Mutating a nanobody against a Haloferacaceae thioesterase

The target was a thioesterase from Haloferacaceae, possibly a single domain of it.

Target sequence: MSFVTEVEVRFRDHDSFGHVNNAVYATYCEQARVGYFEKVMGVPLSDPHIVVAHLELDYRAPIEGVGTAEVKVEAGEIGGKSFPLYYEISYEGEVVATGETVQVAMDEAGRPTRVPDSWREAIAAHP

Starting nanobody, numbered sequentially like the target: QVQLQESGGGLVQAGGSLRLSCAASGNTRGIRERGWYRQAPGKEREFVAAIYLLGSTKYADSVKGRFTISRDNAKNTVYLQMNSLKPEDTAVYYCASGYGKYWGQGTQVTVSS

Folding the sequences together gives this model.
């Protein structure tokens, strides 16, 4: 089952074209990703040991109102030092965006390191 | 490259049911959307249903409540269950992926009154 969370769609998220600015969708992904780290992986908000190295977004429909959006998050195949997260953002029951981020595990010196076994086990327990 | 193979089309009486299948082969990495379109003679191709990578679905209004899209990830296959079929559903049904990047050859569905 995907991890699912809600994010607020605010009036200030909109641009002068009358819908949510494309760059703001990345912040919806970020909020959902932080939730995934805490609730699924058991990793605190302040963890300096994860860096996002890649972001892709596909915009499928505009968001022209305010309220809430639903964000589904699932991990893909975990690599040696990195793992992907996939996102589906829905507003009023319709998918408005899909995306992917790649997270890299970092050691205390700020260098890429092997994804910890505890993260691998937590992700596998919550597919 | 992705190759799509439809199956399951045919002739069915109004009110009946039919299940279409679409098997994908090749490198499907990066595909976040799979779905079905249809084209009746003399009409433009129209959207029917889609399923996204994480399981969200979308349906055209004309098929909501009658059609169900589903998938079997192990078989790399997407299905379209079509219930309560109407003569208006008669069309060639196409499997598509990658927001229209890849298309199958199409399968004929004919609904008789």
């Amino acid at each position: 089952m995907s991890f699912v969370t809600e994010v607020e769609v605010r009036f200030r998220d909109h641009d002068s074209f009358g819908h949510v600015n494309n760059a703001v969708y990345a912040t919806y992904c970020e909020q959902a990703r932080v939730g995934y780290f805490e609730k699924v992986m058991g990793v605190p908000l302040s963890d300096p040991h994860i860096v996002v190295a890649h972001l892709e977004l596909d915009y499928r429909a505009p968001i022209e109102g305010v309220g809430t959006a639903e964000v589904k998050v699932e991990a893909g195949e975990i690599g040696g030092k990195s793992f992907p997260l996939y996102y589906e953002i829905s507003y009023e029951g319709e998918v408005v965006a899909t995306g992917e981020t790649v997270q890299v595990a970092m050691d205390e010196a700020g260098r890429p390191t092997r994804v910890p076994d505890s993260w691998r086990e937590a992700i596998a327990a919550h597919p | 490259q992705v190759q799509l193979q439809e199956s399951g089309g045919g002739l069915v009486q109004a009110g009946g049911s039919l299940r279409l299948s679409c098997a994908a082969s090749g490198n499907t990495r990066g595909i976040r959307e799979r779905g079905w379109y249809r084209q009746a003679p003399g009409k433009e191709r129209e959207f029917v249903a889609a399923i996204y990578l994480l399981g969200s679905t979308k349906y055209a209004d004309s098929v909501k409540g009658r059609f169900t899209i589903s998938r079997d990830n192990a078989k790399n296959t997407v299905y379209l269950q079509m219930n309560s079929l109407k003569p208006e559903d008669t069309a060639v049904y196409y499997c598509a992926s990658g927001y229209g990047k890849y298309w199958g050859q199409g399968t004929q569905v004919t609904v008789s009154s």

All structures and binding effects here are model predictions, and experiments might show otherwise.

Design 1. The starting binder received p.Leu54Phe and p.Lys101Arg. Its Leu54, in CDR2, lay against target residues Lys72 to Glu74 and Tyr86 to Glu88, with a backbone hydrogen bond to Glu88; its Lys101, in CDR3, had no stable contact. The pair was flagged as probably binding far more loosely than the parent, the best design so far. No reliable pose emerged to show which mutation was responsible.

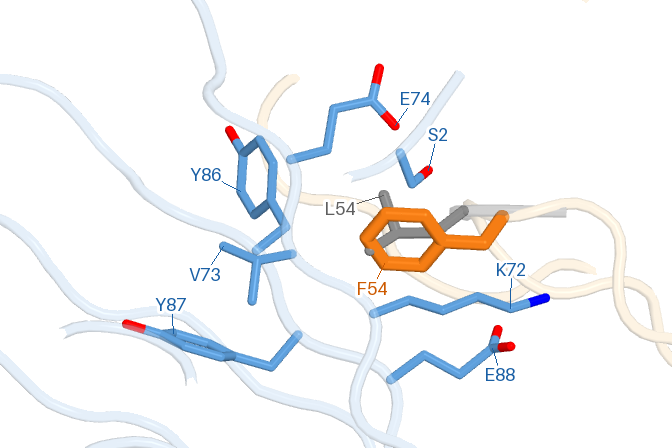
Position 54 in p.Leu54Phe, with the old side chain gray, the new one orange, and target residues including Lys72, Tyr86 and Glu88 blue. Here and below, any dashes link polar atoms that lie close in one sampled model; some don't hold up in repeat predictions, and the text doesn't count them.

Design 2. p.Tyr52Phe and p.Leu54Ile altered the same leucine and the CDR2 tyrosine that rested on target Glu88, Val95 and Thr98. This binder was predicted to underperform the parent badly and could not be placed with confidence. The missing hydroxyl or the branching close to the backbone may have spoiled the fit.

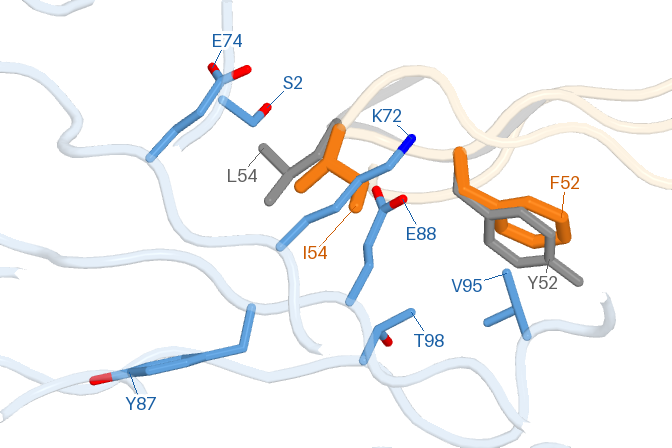
p.Leu54Ile and p.Tyr52Phe overlaid on the parent's pose, near target Lys72, Glu88 and Val95.

Design 3. p.Arg32Ile replaced a CDR1 arginine that formed salt bridges with target Glu56, Asp58 and Glu100 and touched Gly99. It made predicted binding much weaker, leaving no dependable pose. A hydrophobic side chain presumably could not satisfy the three clustered carboxylates.

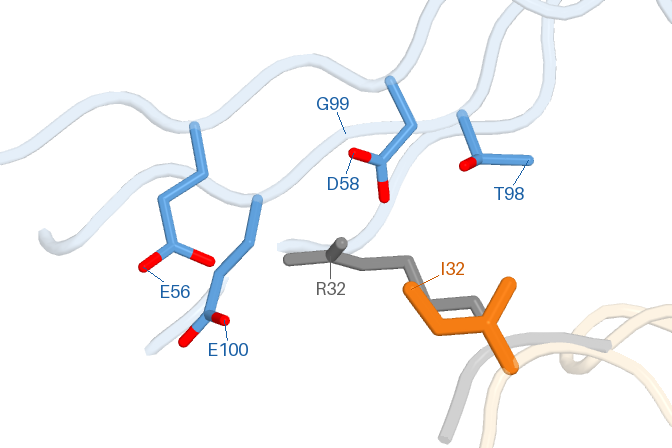
p.Arg32Ile with target Glu56, Asp58 and Glu100.

Design 4. p.Leu53Arg, p.Leu54Phe and p.Lys58Ser were combined in CDR2. Leu53 had touched target Tyr86 and hydrogen-bonded through the backbone to Glu88, Leu54 had covered the Lys72–Glu88 patch, and Lys58 had grazed Glu94. The computed effect on binding was favorable, and this became the parent. Arg53 paired with target Glu74, Phe54 also reached Ser2, and Ser58 only brushed Arg60. The binder's Arg29 gained a salt bridge to target Glu77, and its Arg32 added Tyr86 and Thr98. These gains apparently outweighed the lost backbone bonds to Glu88, though no single mutation could be credited. Phe54, also present in design 1, was evidently acceptable in this setting.

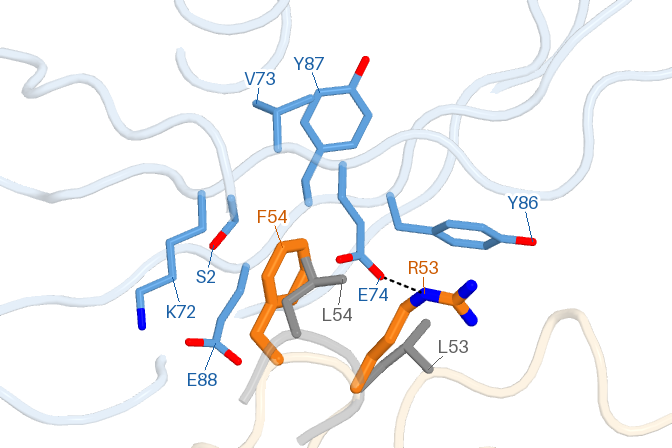
p.Leu54Phe and p.Leu53Arg with target Ser2, Glu74, Tyr86 and Glu88.

Design 5. p.Tyr99Asn changed a CDR3 residue that lay against target Asp58 and hydrogen-bonded to Thr98. The predicted binding call was a gain, and the mutation was carried forward. Asn99 hydrogen-bonded to target Asp58 and Arg60, while the binder's Glu33 and Tyr52 settled against Arg60. A compact amide, both donor and acceptor, probably suited these opposite charges better than a ring.

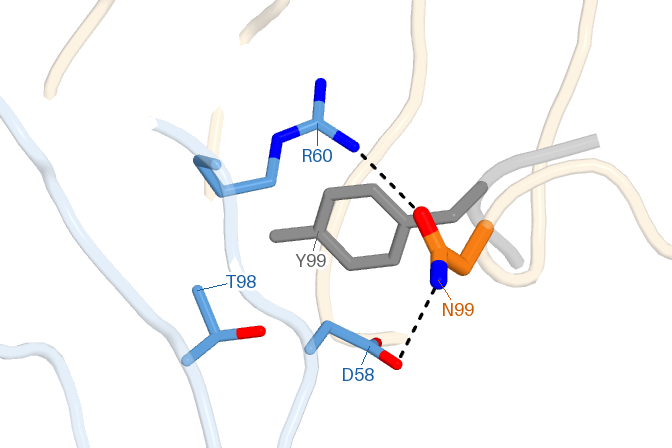
p.Tyr99Asn with target Asp58, Arg60 and Thr98.

Design 6. p.Ser56Lys replaced a CDR2 serine hydrogen-bonded to target Glu88. It was flagged as probably far weaker in binding than the parent. Lys56 touched target Val95 but lost the hydrogen bond and came close to Lys72, where the like charges probably repelled.

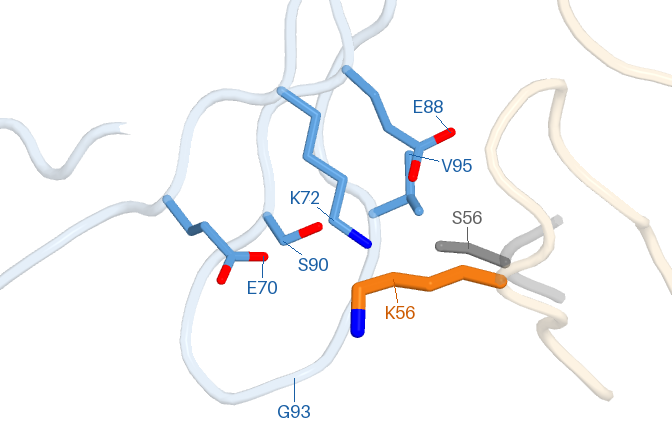
p.Ser56Lys with target Lys72, Glu88 and Val95.

Design 7. p.Arg29Ser, p.Arg32Phe and p.Phe54Val replaced the binder's partners for target Glu77, the acidic cluster and the Lys72–Glu88 patch, respectively. In the predictions, this binder fell far short of the parent and had no credible pose. Losing two charges and a broad packing surface together was the likely cause.

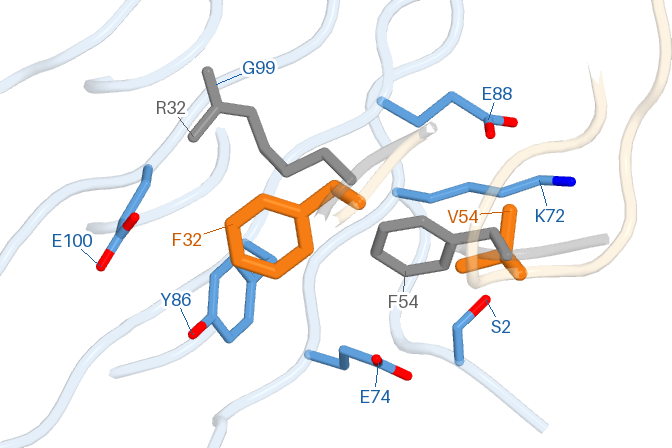
p.Phe54Val and p.Arg32Phe overlaid on the parent's pose, near target Lys72, Tyr86 and Glu100.

Design 8. p.Arg32Tyr exchanged the arginine that engaged the target's acidic cluster, Tyr86, Thr98 and Gly99. It made modelled binding much weaker. Tyr32 found no lasting contact, and the binder's Glu33 and Tyr52 lost interactions with target Arg60, although its Gly98 gained a backbone bond there. A neutral ring apparently could not anchor the loop.

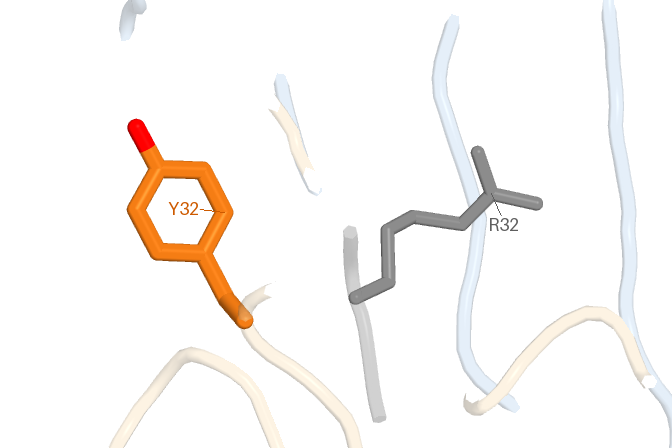
p.Arg32Tyr, with the parent overlaid on the new pose and no target residue near enough to draw.

Design 9. p.Arg29Tyr and p.Phe54Leu changed the arginine paired with target Glu77 and the ring on the Lys72–Glu88 patch. Their predicted effect on binding was unfavorable. Tyr29 made no steady contact. Leu54 restored a backbone bond to target Glu88 but no longer reached Ser2, and the binder's Arg32 lost Tyr86 and Thr98. Either mutation could have contributed.

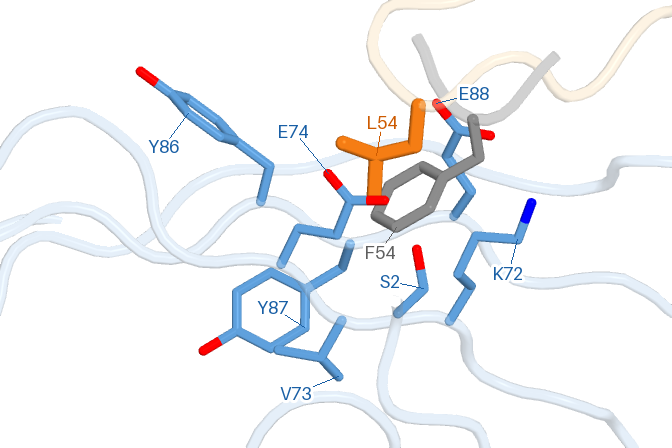
p.Phe54Leu with target Ser2, Lys72, Tyr86 and Glu88.

Design 10. p.Arg32Lys and p.Ser56Gly altered the residue bridging the target's three carboxylates and the serine bonded to its Glu88. The computed binding call was a large loss. Lys32 kept salt bridges to target Glu56 and Glu100 but not Asp58, and Gly56 held Glu88 only through the backbone. Both sites seemed to be gripped less well.

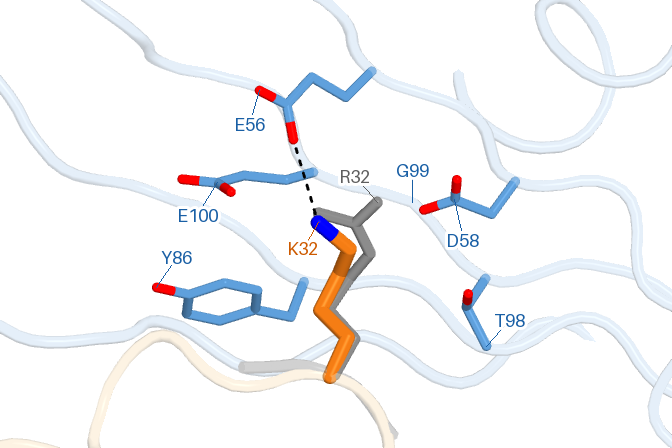
p.Arg32Lys with target Glu56, Asp58 and Glu100.

Design 11. p.Arg32Lys was made alone, again at the target's acidic cluster. It was flagged as probably binding more loosely than the parent. Lys32 bridged target Glu56 and Asp58 but lost Glu100 and the Thr98 hydrogen bond. A single ammonium group apparently could not span what arginine's broad guanidinium did. The drop was smaller than in design 10, suggesting that p.Ser56Gly had carried its own cost.

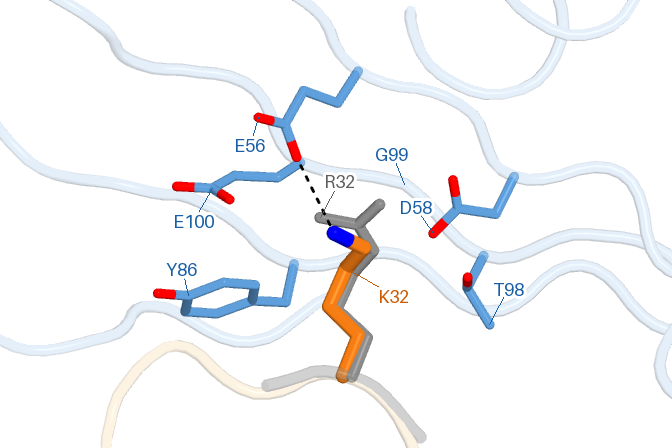
p.Arg32Lys with target Glu56, Asp58, Thr98 and Glu100.

Design 12. p.Phe54Leu and p.Asn99Phe replaced the ring on the target's Lys72–Glu88 patch and the amide bonded to its Asp58 and Arg60. The resulting binder was predicted to perform far below the parent. Leu54 behaved as in design 9, and Phe99 merely leaned on target Arg60. Losing the amide's hydrogen bonds plausibly added to the cost.

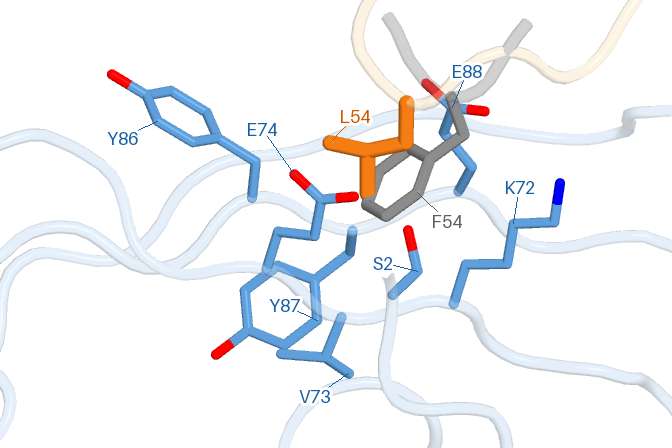
p.Phe54Leu with target Ser2, Glu74, Tyr86 and Glu88.

Design 13. p.Gly30Asp, p.Arg32Glu and p.Arg53Glu replaced a glycine that skimmed target Tyr86 and the arginines paired with the acidic cluster and Glu74. They made predicted binding much weaker, with no trustworthy pose. Added carboxylates facing an acidic surface probably turned attraction into repulsion.

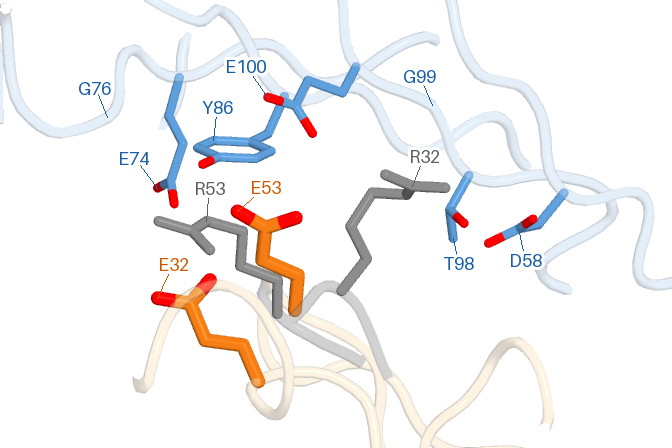
p.Arg32Glu and p.Arg53Glu overlaid on the parent's pose, near target Asp58, Glu74 and Glu100.

Design 14. p.Arg29Lys and p.Tyr52Val changed the partner of target Glu77 and the tyrosine that hydrogen-bonded to target Arg60 and rested on Val95 and Thr98. The modelled effect on binding was strongly unfavorable, and the pose was uncertain. Valine lacks tyrosine's reach and hydroxyl, but the lysine may have shared the blame.

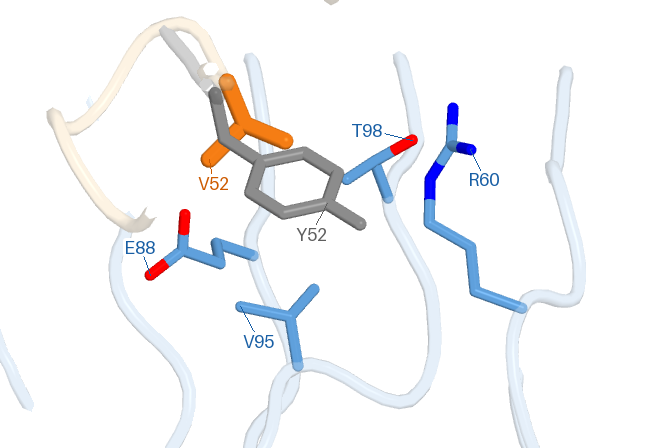
p.Tyr52Val with target Arg60, Val95 and Thr98.

Design 15. p.Phe54Tyr added a hydroxyl to the ring lying on target Ser2 and the Lys72–Glu88 patch. The predicted binding call was a large loss. With no reliable pose, contacts offered no explanation, though the site may lack room or a partner for the hydroxyl.

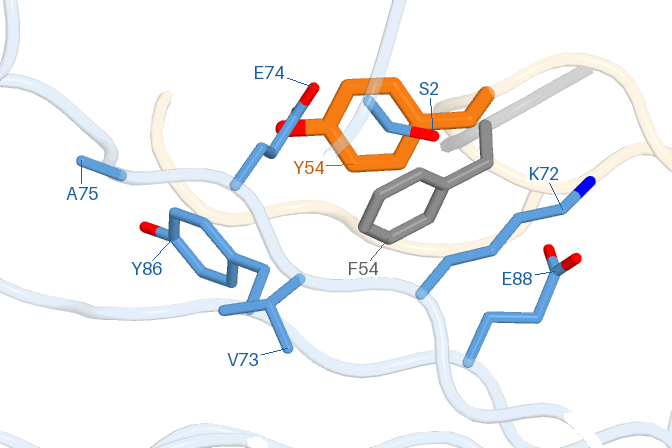
p.Phe54Tyr overlaid on the parent's pose, near target Ser2, Val73 and Ala75.

Design 16. p.Tyr52Arg, p.Arg53Trp and p.Phe54Tyr replaced consecutive CDR2 residues that contacted target Arg60, Glu74 and the Lys72–Glu88 patch, respectively. The trio was flagged as probably far looser in binding than the parent, and no convincing pose was found. Tyr54 alone had already been costly, so little could be inferred about the other two.

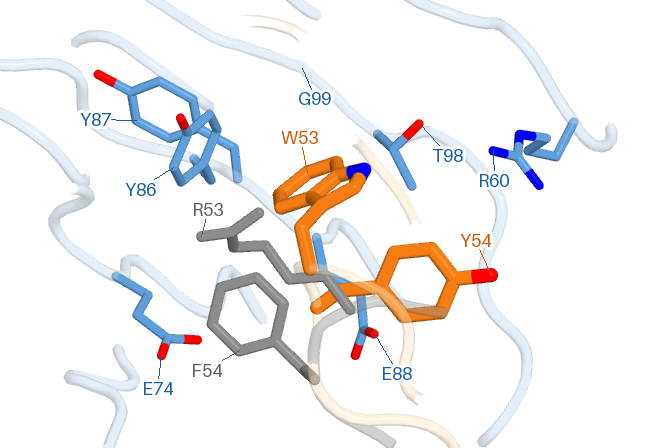
p.Phe54Tyr and p.Arg53Trp with target Glu74, Tyr86 and Glu88.

Design 17. p.Arg34Met in CDR1 and p.Thr57Ile in CDR2 changed residues with no stable target contact. This binder was predicted to outperform the parent and replaced it. Neither new side chain engaged the target, and the binder's Glu33 now sat near the like-charged target Asp58, so contacts did not explain the gain. An indirect effect on loop shape was possible.

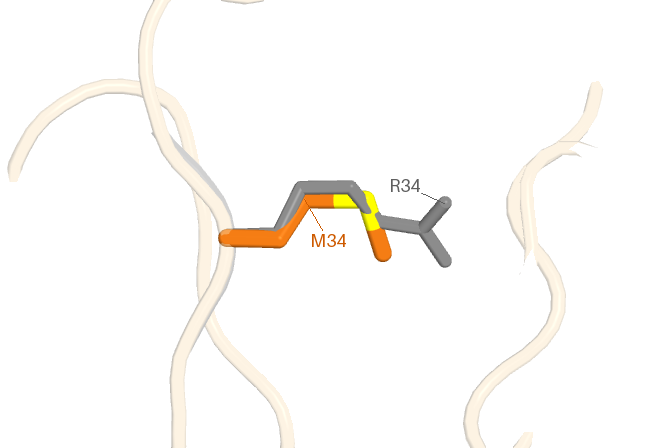
p.Arg34Met, with no target residue near enough to draw.

Design 18. p.Arg29Tyr, p.Phe54Ala and p.Asn99Trp replaced the binder's partners for target Glu77, the Lys72–Glu88 patch, and Asp58 with Arg60. They made computed binding much weaker, and the pose was unresolved. A lost salt bridge, lost packing and a bulky ring at a polar site could each have contributed.

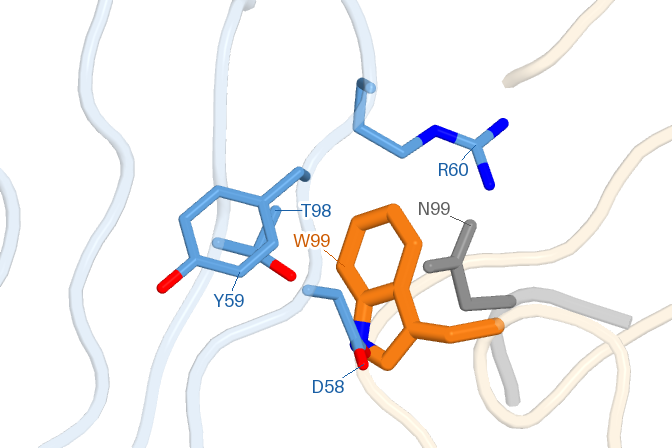
p.Asn99Trp overlaid on the parent's pose, near target Asp58, Tyr59 and Arg60.

Design 19. p.Arg53Leu and p.Phe54Leu restored the starting leucines in place of the arginine paired with target Glu74 and the ring on the adjoining patch. The predicted effect on binding was unfavorable. Backbone bonds to target Glu88 returned, but the Ser2 contact and the salt bridges to Glu74 and Glu77 disappeared. This suggested that Arg53 and Phe54 together had contributed to the gain in design 4.

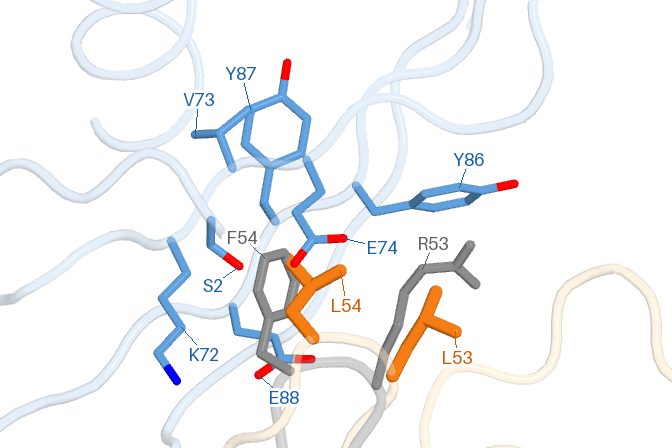
p.Phe54Leu and p.Arg53Leu with target Ser2, Glu74, Tyr86 and Glu88.

The best binder overall was design 17, carrying p.Arg34Met, p.Leu53Arg, p.Leu54Phe, p.Thr57Ile, p.Lys58Ser and p.Tyr99Asn. It was predicted to bind far better than the start, with a confidently modelled interface.

Final sequence: QVQLQESGGGLVQAGGSLRLSCAASGNTRGIREMGWYRQAPGKEREFVAAIYRFGSISYADSVKGRFTISRDNAKNTVYLQMNSLKPEDTAVYYCASGNGKYWGQGTQVTVSS

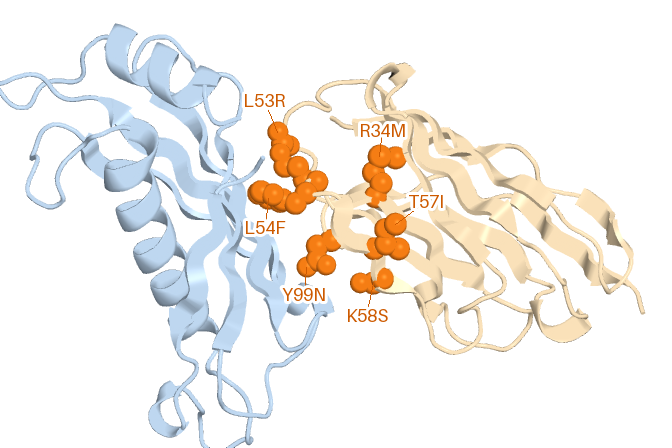
The final complex, with the target pale blue, the binder pale orange and side chains that differ from the start as orange spheres.

Against this target, the predictions favored arginines facing its acidic residues. The clearest case was binder Arg32 at target Glu56, Asp58 and Glu100, where even lysine fell short. Arg53 at target Glu74 and Arg29 at target Glu77 fitted the pattern, though neither was tested alone. Binder position 54 did best as phenylalanine, alongside Arg53, on the target's Lys72–Glu88 patch. Small polar side chains were preferred at binder position 56, serine for target Glu88, and at 99, asparagine for target Asp58 and Arg60. The binder's Tyr52 and Glu33 completed the hold on Arg60, while Met34 and Ile57 helped as a pair without touching the target.

The predictions disfavored neutral residues at binder position 32, tyrosine at 54 and lysine at 56, beside target Lys72. Less certainly, since these came with other mutations, they argued against acids facing the target's carboxylates, replacing Tyr52, shrinking residue 54, and phenylalanine or tryptophan at 99. Extra backbone hydrogen bonds to target Glu88 did not appear to make up for lost salt bridges and packing.